The target is the small subunit of acetolactate synthase from Brevibacillus, or possibly one domain of it: MEQRVQVLVENQPGVLARVAALYAEQGVNIDSFSVQPVAGSGLSRMLIVTSCDPAVLAQIVRQMEQLPEVKQVEQIEEAAKEPPAEETD

The starting binder is a 123-residue nanobody (VHH): QVQLQESGGGLVQAGDSLRLSCAASGRSISDLIMGWFRQAPGKEREFVAASGEGTALSDSVKGRFTISRNNAKNTVYLQMNSLKPEDTAVYYCVAFELERIPGSPPYRLNFYWGQGTQVTVSS

Predicted complex (target, then binder):
Amino acid sequence: MEQRVQVLVENQPGVLARVAALYAEQGVNIDSFSVQPVAGSGLSRMLIVTSCDPAVLAQIVRQMEQLPEVKQVEQIEEAAKEPPAEETD
Amino acid sequence: QVQLQESGGGLVQAGDSLRLSCAASGRSISDLIMGWFRQAPGKEREFVAASGEGTALSDSVKGRFTISRNNAKNTVYLQMNSLKPEDTAVYYCVAFELERIPGSPPYRLNFYWGQGTQVTVSS
């Protein structure tokens, strides 16, 4: 099951490595990763997509929230999409 | 594909220093986040240090360990000073490889692990 997390972090050296390390500690590869600066704030927003167990993700999120550079962690529950493509083919 | 070879582990006494090396092949480390993890007996792997977009150190090793790299030699180092028995573990070198995939957000992040090198610190 796809898990999506949005992380707001201070734009400091090493923050990406710290966040990625939490996933690596749990043996979880990151399927998709992007970072965009938040204009005028000194912060960046990371979008992280994985396919891990929800319990494992919850542990990673708790660990992220303990990092001083991490200001907000939000799990994004993607709205269920109707499966229209299967019916048209 | 990244291949990693650690060296420099061994048996030392508390208070001693060791320097671990990790030689990479297959890709230049200049484009990678490189790190060190460790796993003590009966414990989960834990982060020690990383170098890439700057440096990061775990709180347990700050002030004692230093991570560095030499891009020309394609090698990353972990300098470990003031070693304690609690530092006893297998130390792993890790490469964080960014992979661009079509039709996705810009990157997939893969972790490539070395075989590990044993560090044992006796009291």
């Amino acid at each position: 099951m796809e898990q999506r997390v949005q992380v707001l972090v201070e734009n400091q050296p090493g923050v990406l490595a710290r966040v990625a390390a939490l996933y690596a500690e749990q043996g979880v590869n990151i399927d998709s990763f992007s970072v965009q600066p938040v204009a005028g704030s000194g912060l960046s927003r990371m979008l992280i997509v994985t396919s891990c167990d929800p319990a494992v993700l919850a542990q990673i999120v708790r660990q992220m929230e303990q990092l001083p550079e991490v200001k907000q962690v939000e799990q994004i529950e993607e709205a269920a999409k109707e499966p229209p493509a299967e019916e048209t083919d | 594909q990244v291949q990693l070879q650690e060296s420099g582990g061994g048996l030392v006494q508390a208070g001693d220093s060791l320097r671990l090396s990790c030689a990479a092949s297959g890709r230049s480390i200049s484009d990678l986040i490189m790190g060190w993890f460790r796993q003590a007996p009966g414990k989960e792997r834990e982060f020690v240090a990383a170098s890439g977009e700057g440096t990061a150190l775990s709180d347990s090793v700050k002030g004692r360990f230093t991570i560095s790299r030499n891009n020309a030699k394609n090698t990353v180092y972990l300098q470990m000073n003031s070693l304690k028995p609690e530092d006893t573990a297998v130390y792993y070198c890790v490469a964080f490889e960014l992979e661009r995939i079509p039709g996705s957000p810009p990157y997939r992040l893969n972790f490539y692990w070395g075989q590990g090198t044993q560090v044992t610190v006796s009291s």

The site spans a target helix (L16 to Q26), the loops on either side (P13, G14 and G27 to N29) and a strand (I30 to S34), with L47, V49 and Q59 nearby. The binder's framework residues F37 and F47 rest on the helix, CDR2 meets target G14 and R18, and CDR3 covers part of the helix and pairs with the strand through backbone hydrogen bonds.

Residues are numbered sequentially along each chain, not by an antibody scheme. Every structure and outcome here is computed, and none is measured. Each step mutates the parent sequence, meaning the best design so far.

## Step 1: F96->M

Binder F96, in CDR3, lies against A20 and A21 of the target helix. Can flexible methionine stand in for the ring?

Prediction: F96->M scores below the parent sequence and is dropped. The model cannot place this binder with confidence, so the contacts offer no explanation. A flat ring may simply cover these small alanines better.

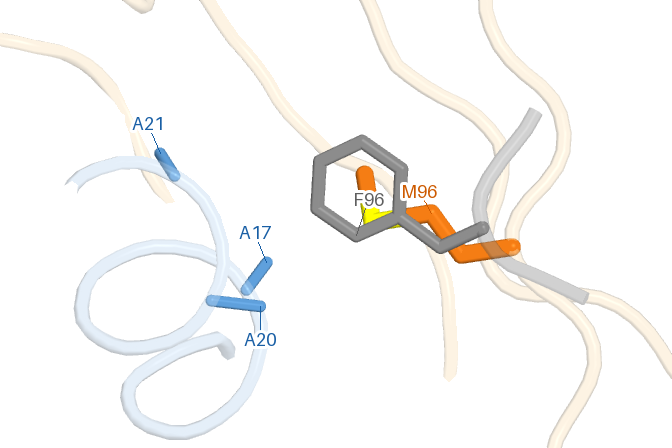
F96->M beside target A17, A20 and A21, with the old side chain in gray, the new one in orange and target residues in blue. Only one of the repeated predictions is pictured each time, with dashes for its possible hydrogen bonds; the description keeps to bonds found in a majority of the models.

## Step 2: Y107->D

Y107, in CDR3, forms a backbone-to-backbone hydrogen bond with target F33. Does the side chain matter in such a pairing?

Prediction: Y107->D is expected to reduce affinity and is not kept. No reliable binding geometry emerges. One possibility is that a short, charged side chain suits neither the extended backbone nor the nearby phenyl ring.

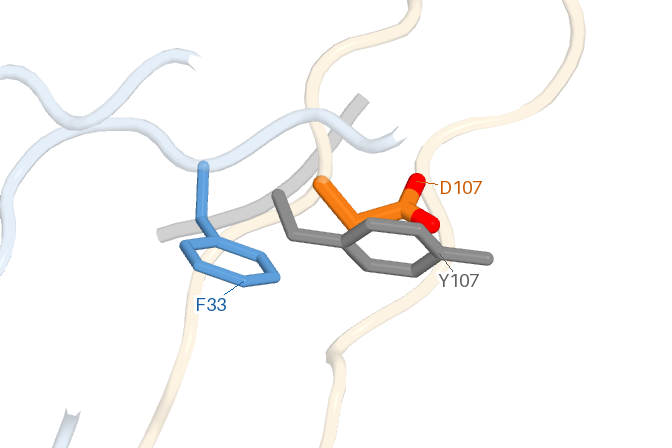
Y107->D with target F33.

## Step 3: P106->R

P106, in CDR3, only grazes target F33 and S34. What happens when a long, charged arginine replaces it?

Prediction: P106->R scores far above the parent sequence and is carried forward. R106 hydrogen-bonds to the backbone of target S32 and L47 and to the S32 and S34 side chains, while lying against these residues and F33. Binder F96 also gains target A17, and binder I101 gains S32. Arginine's reach and multiple donors probably satisfy polar groups that proline leaves unused.

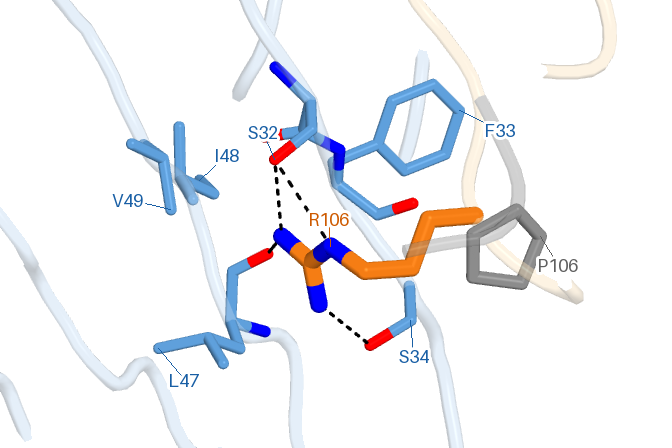
P106->R with target S32, F33, S34, L47, I48 and V49.

## Step 4: I33->L

The binder's I33, in CDR1, now only brushes target L16 and A17. How does its isomer leucine fare?

Prediction: A large drop in affinity is expected, and isoleucine stays. L33 does pack against target L16, and binder L109 gains A20, but binder R108 loses target D31 and binder F111 loses A20. The altered branching may shift how CDR3 sits, outweighing the local gain.

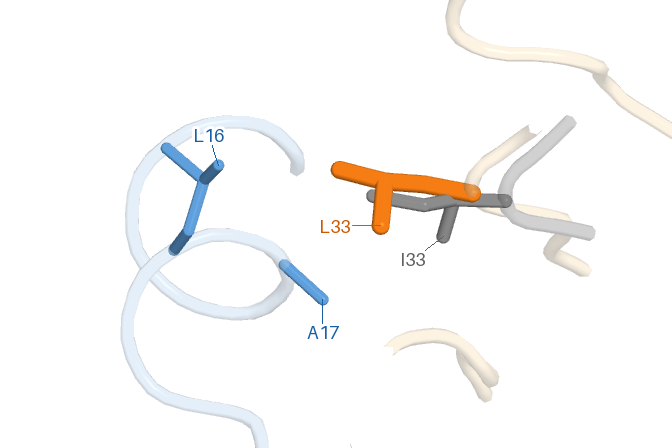
I33->L with target L16 and A17.

## Step 5: F111->V

F111, in CDR3, nestles among target A20, Y23, A24 and N29. Is a smaller hydrophobic residue enough?

Prediction: F111->V scores far below the parent sequence and is discarded. Valine keeps only a glancing contact with target A24. Binder L109 picks up A20, while binder R108 leaves D31. Valine seems too short to fill the space between helix and loop.

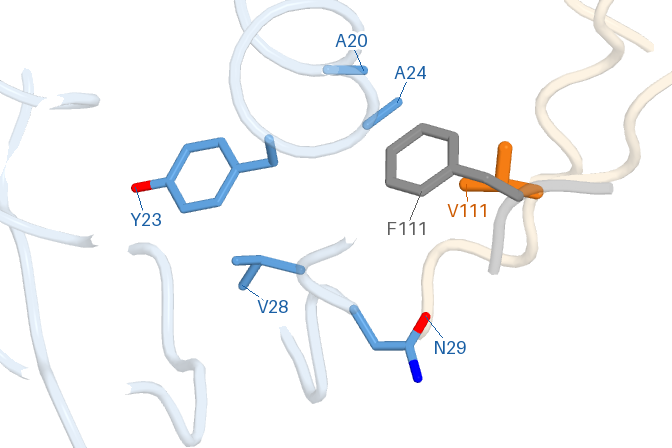
F111->V with target A20, Y23, A24, V28 and N29.

## Step 6: E53->D

E53, in CDR2, shares a backbone hydrogen bond with target G14. What does shortening the acidic side chain do?

Prediction: E53->D scores about level with the parent sequence, which is retained. D53 makes the same bond to G14. Since the contact uses main-chain atoms, the difference in length probably matters little.

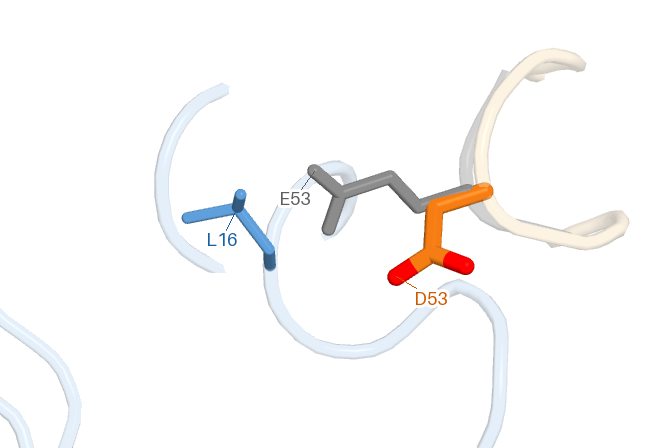
E53->D with target L16.

## Step 7: Y107->V

In the current parent sequence, binder Y107 both pairs with the backbone of target F33 and packs against it. Can valine, common in strands, do this job?

Prediction: Y107->V is expected to reduce affinity sharply and is set aside. Both contacts with F33 survive, but binder F37 loses target A24, and binder F47 loses A21 and its hydrogen bond to E25. Binder L57 gains a bond to target R18, while binder R106 approaches the like-charged target R4. Tyrosine may help orient the whole binder.

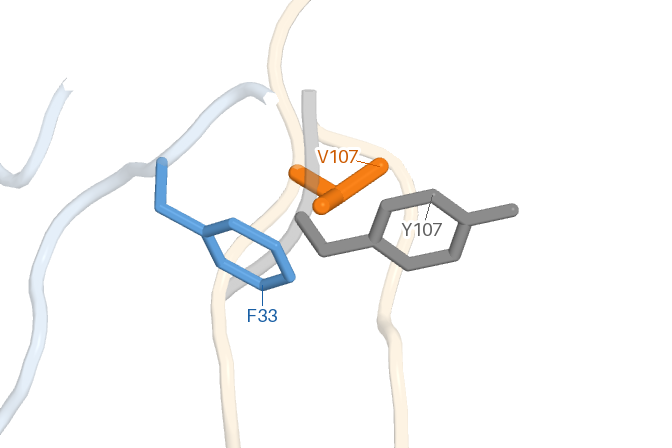
Y107->V with target F33.

## Step 8: Y107->E

Binder Y107 still holds its backbone bond and packing with target F33. How does the longer acid, glutamate, compare?

Prediction: Y107->E scores far below the parent sequence, so tyrosine remains. The F33 contacts persist and binder L109 gains target A20, but binder R106 loses its hold on S34 and its bond to the S32 backbone. With aspartate, valine and glutamate all scoring lower, the ring plausibly supports the surrounding interface.

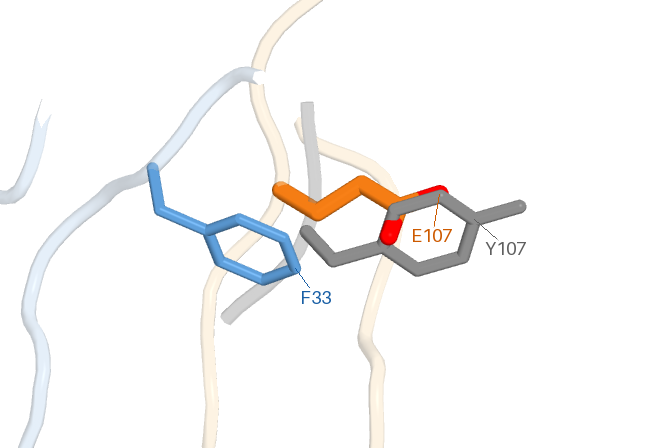
Y107->E with target F33.

## Step 9: F111->P

The ring of binder F111 contacts target A20, Y23, A24 and N29. What if rigid proline takes its place?

Prediction: The expected loss of affinity is large, and the mutation is dropped. P111 merely skims target N29. Binder I33 gains target A17 as F96 loses it, and binder R106 gives up its bonds to S32 and nears target R4. Proline probably both empties the space and distorts CDR3.

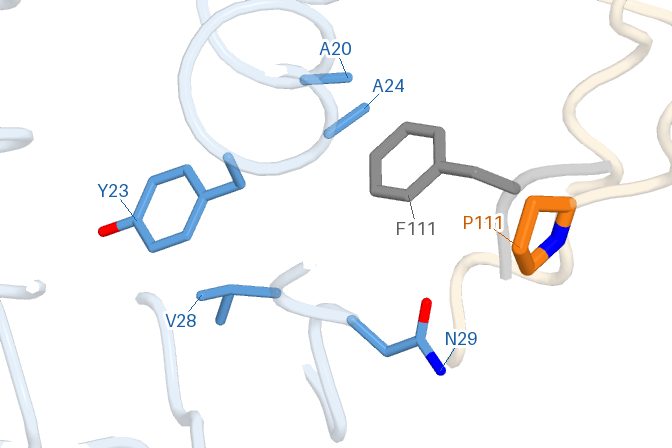
F111->P with target A20, Y23, A24, V28 and N29.

## Step 10: F111->Y

Tyrosine keeps the ring that binder F111 sets against target A20, Y23, A24 and N29. What does the added hydroxyl do?

Prediction: F111->Y scores far below the parent sequence and is not adopted. Y111 hydrogen-bonds to the backbone of target V28 and keeps A24 and N29, but leaves A20 and Y23. Binder R108 also loses target D31. The hydroxyl apparently displaces the ring, and the new bond does not make up for that.

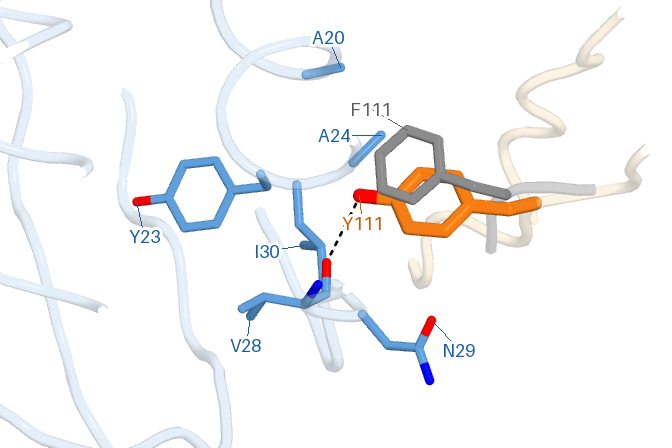
F111->Y with target A20, Y23, A24, V28, N29 and I30.

## Step 11: I101->T

I101, in CDR3, rests on target S32. How does a smaller, polar threonine do beside this serine?

Prediction: I101->T is expected to reduce affinity greatly, and isoleucine is retained. T101 makes no lasting target contact. Binder R106 loses its packing on S32 and its bond to that backbone, and binder A56 loses target R18. Isoleucine's bulk may brace the arginine in place.

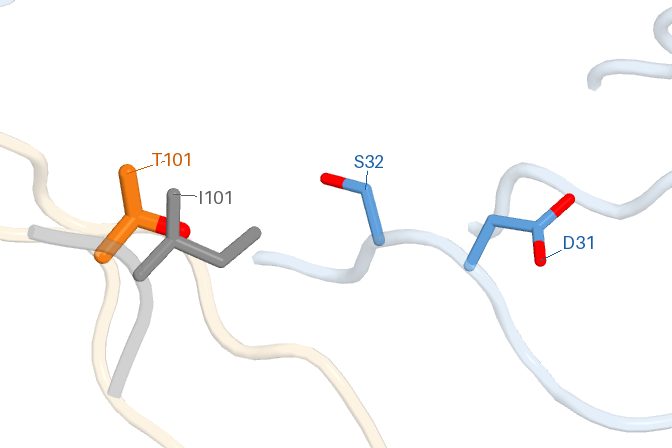
I101->T with target D31 and S32.

## Step 12: R106->Y

Binder R106 hydrogen-bonds to target S32, S34 and L47 and also lies against F33. Can tyrosine, large and able to donate a hydrogen bond, substitute?

Prediction: R106->Y scores below the parent sequence and goes no further. Y106 packs against target F33 and S34 but forms none of the hydrogen bonds. A hydroxyl on a stiff ring probably cannot reach the acceptors that arginine finds.

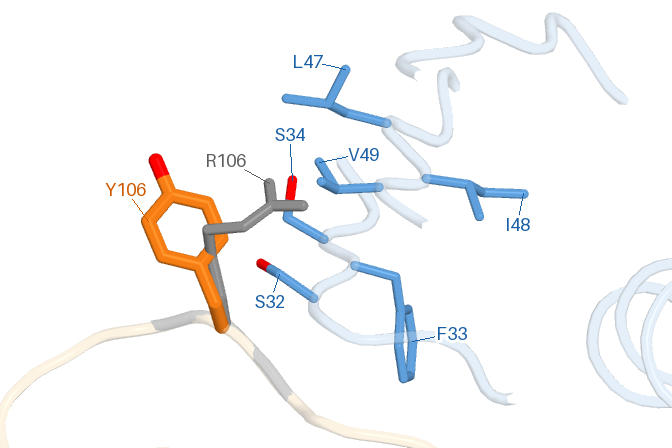
R106->Y with target S32, F33, S34, L47, I48 and V49.

## Step 13: R106->L

Binder R106 combines hydrogen bonding with packing across target S32 to S34 and L47. What does a purely hydrophobic leucine achieve there?

Prediction: Affinity is expected to fall, so arginine stays. L106 touches target S32 and S34 without hydrogen bonds, and binder A56 loses target R18. Together with proline and tyrosine, this suggests that the site rewards arginine's polar tip beyond packing alone.

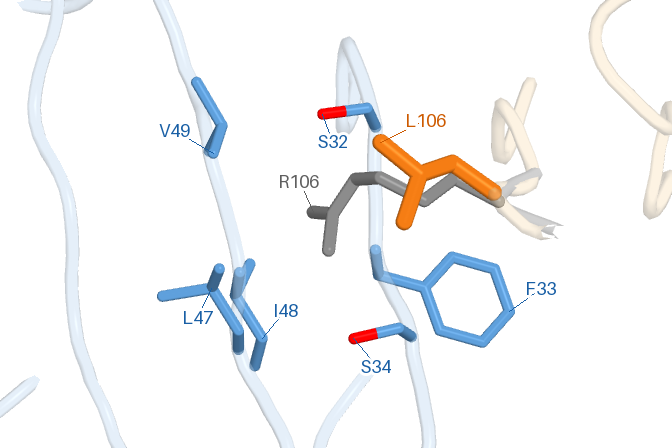
R106->L with target S32, F33, S34, L47, I48 and V49.

## Step 14: A56->V

A56, in CDR2, sits against target G14 and R18. What is the effect of a bulkier valine?

Prediction: A56->V is expected to enhance affinity and joins P106->R in the parent sequence. V56 touches the same residues, and binder E44 gains a hydrogen bond to target Q59. The extra methyl groups probably fit more snugly against the glycine and the arginine's aliphatic stem.

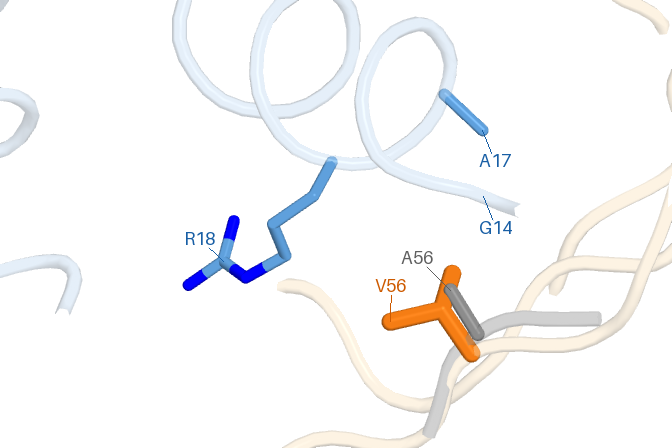
A56->V with target G14, A17 and R18.

## Step 15: P105->G

P105, in CDR3, makes only faint contact with target S34. What follows from trading its rigidity for glycine's flexibility?

Prediction: Little change in affinity is expected, and the parent sequence stands. G105 grazes target F33 and S34, while binder F111 loses a backbone hydrogen bond to target N29. This side chain appears to contribute little directly.

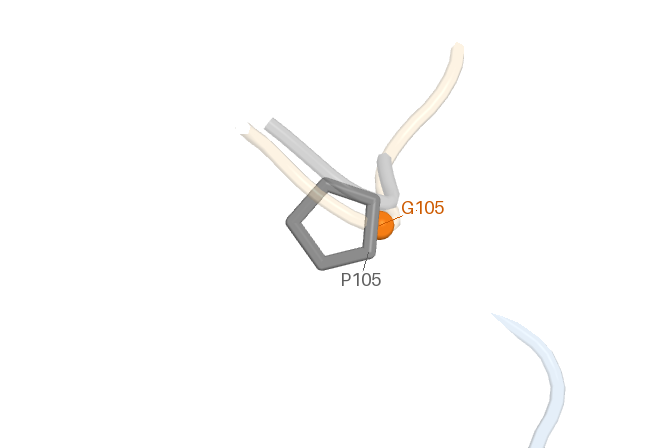
P105->G, with no target residue close enough to be drawn.

## Step 16: F111->Y

With V56 present, binder F111 packs against target A20, Y23, A24 and N29 and has a backbone hydrogen bond to N29. How does tyrosine fare in this background?

Prediction: F111->Y again scores far below the parent sequence and is dropped. As before, it bonds to the target V28 backbone and leaves A20 and Y23. The backbone bond to N29 goes too. Binder I33 gains target L16, but binder E44 loses Q59 and F96 loses A17. The repeat suggests a close fit for an unsubstituted ring.

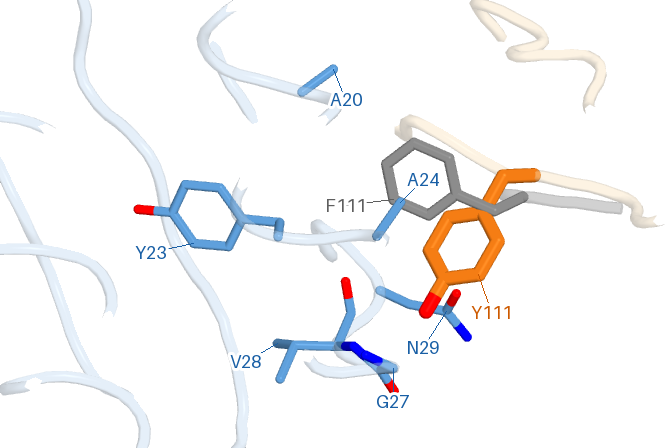
F111->Y with target A20, Y23, A24, G27, V28 and N29.

## Step 17: F96->Y

Binder F96 now covers target A17, A20 and A21. What does a hydroxyl do on this ring?

Prediction: F96->Y scores above the parent sequence and is carried forward. Y96 hydrogen-bonds to the backbone of target A17 and packs against A17 and A20, though no longer A21. Binder N110 gains a hydrogen bond to target N29. Here the hydroxyl seems to find an acceptor while the ring stays on the helix.

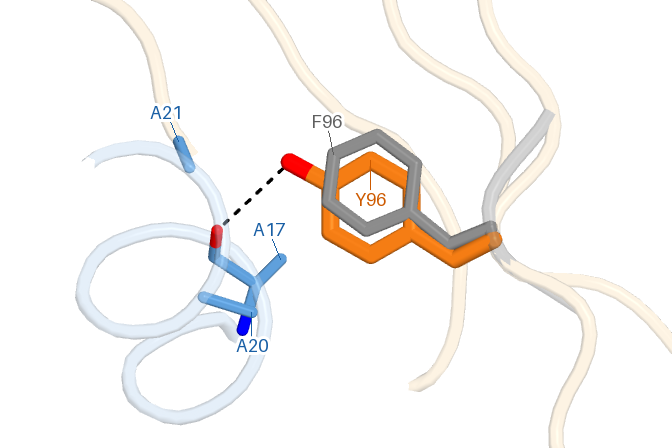
F96->Y with target A17, A20 and A21.

## Step 18: Y96->I

Binder Y96 bonds to the target A17 backbone and lies on A17 and A20. Can branched, aliphatic isoleucine serve instead?

Prediction: Y96->I is expected to reduce affinity substantially, and tyrosine is kept. I96 retains only target A20. Binder I33 gains A17, but binder F37 loses A24, and binder L98 and Y107 lose their packing on target F33. As with methionine, the missing ring is a likely cause, compounded here by the lost hydrogen bond.

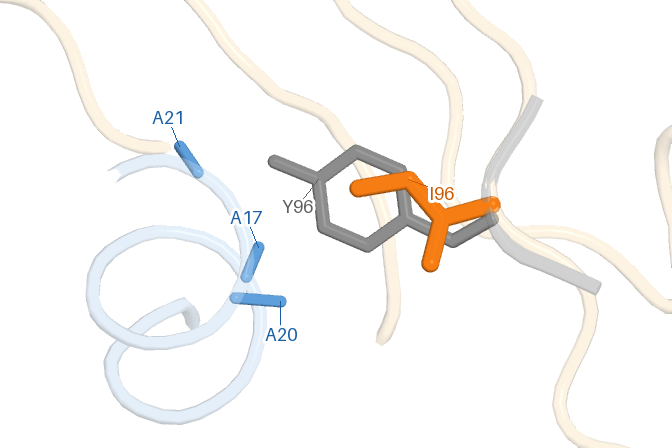
Y96->I with target A17, A20 and A21.

## Step 19: G54->F

G54, in CDR2, lightly touches target P13 and G14. What does a large aromatic side chain do here?

Prediction: G54->F scores below the parent sequence and is left out. F54 packs against target P13 and no other contacts change, so they do not explain the decline. The loop may need glycine's conformational freedom.

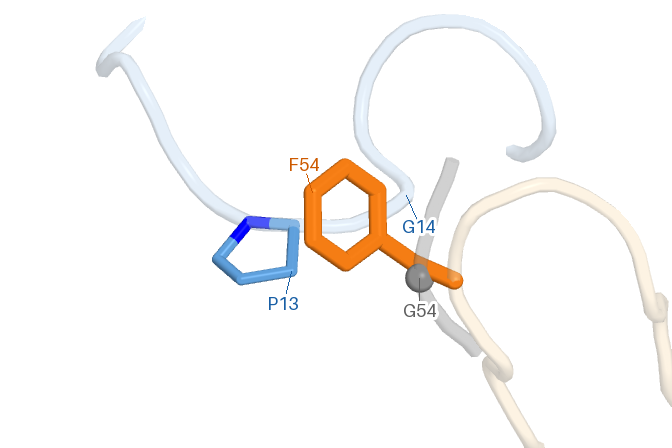
G54->F with target P13 and G14.

## What the predictions favor

The best design, P106->R + A56->V + F96->Y, scores far above the starting binder and has a confidently modelled interface.

Its sequence is: QVQLQESGGGLVQAGDSLRLSCAASGRSISDLIMGWFRQAPGKEREFVAASGEGTVLSDSVKGRFTISRNNAKNTVYLQMNSLKPEDTAVYYCVAYELERIPGSPRYRLNFYWGQGTQVTVSS

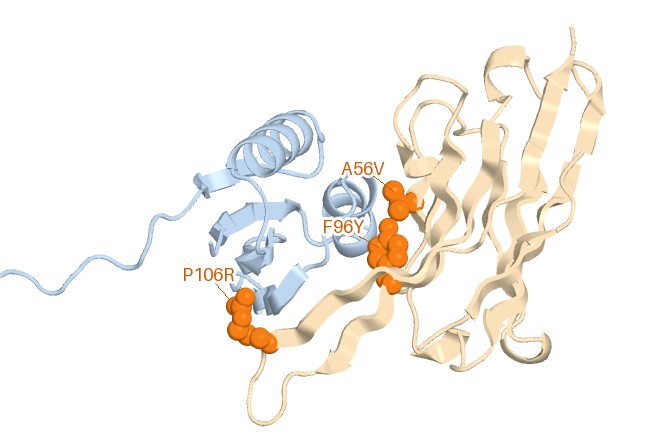
The final complex, with the target in pale blue, the binder in pale orange and the side chains that differ from the start as orange spheres.

Along the target strand, the predictions favor arginine at binder position 106, donating hydrogen bonds to S32, S34 and L47, with isoleucine at 101 and tyrosine at 107 beside it. Binder Y107 and L109 pair with the backbone of target F33 and I30.

On the alanine-rich helix, they favor aromatic rings: tyrosine at binder position 96, bonding to A17, and phenylalanine at 111, between the helix and N29. Framework F37 and F47 also cover this helix, though neither is varied here. Valine at binder position 56 suits target G14 and R18, and aspartate at 53 and glycine at 105 are tolerated.

The predictions disfavor replacing the rings at binder positions 96, 107 and 111 with the nonaromatic residues tried, as well as tyrosine at 111, tyrosine or leucine at 106, threonine at 101, leucine at 33 and phenylalanine at 54. A new contact tends to be favored when the existing interface survives around it.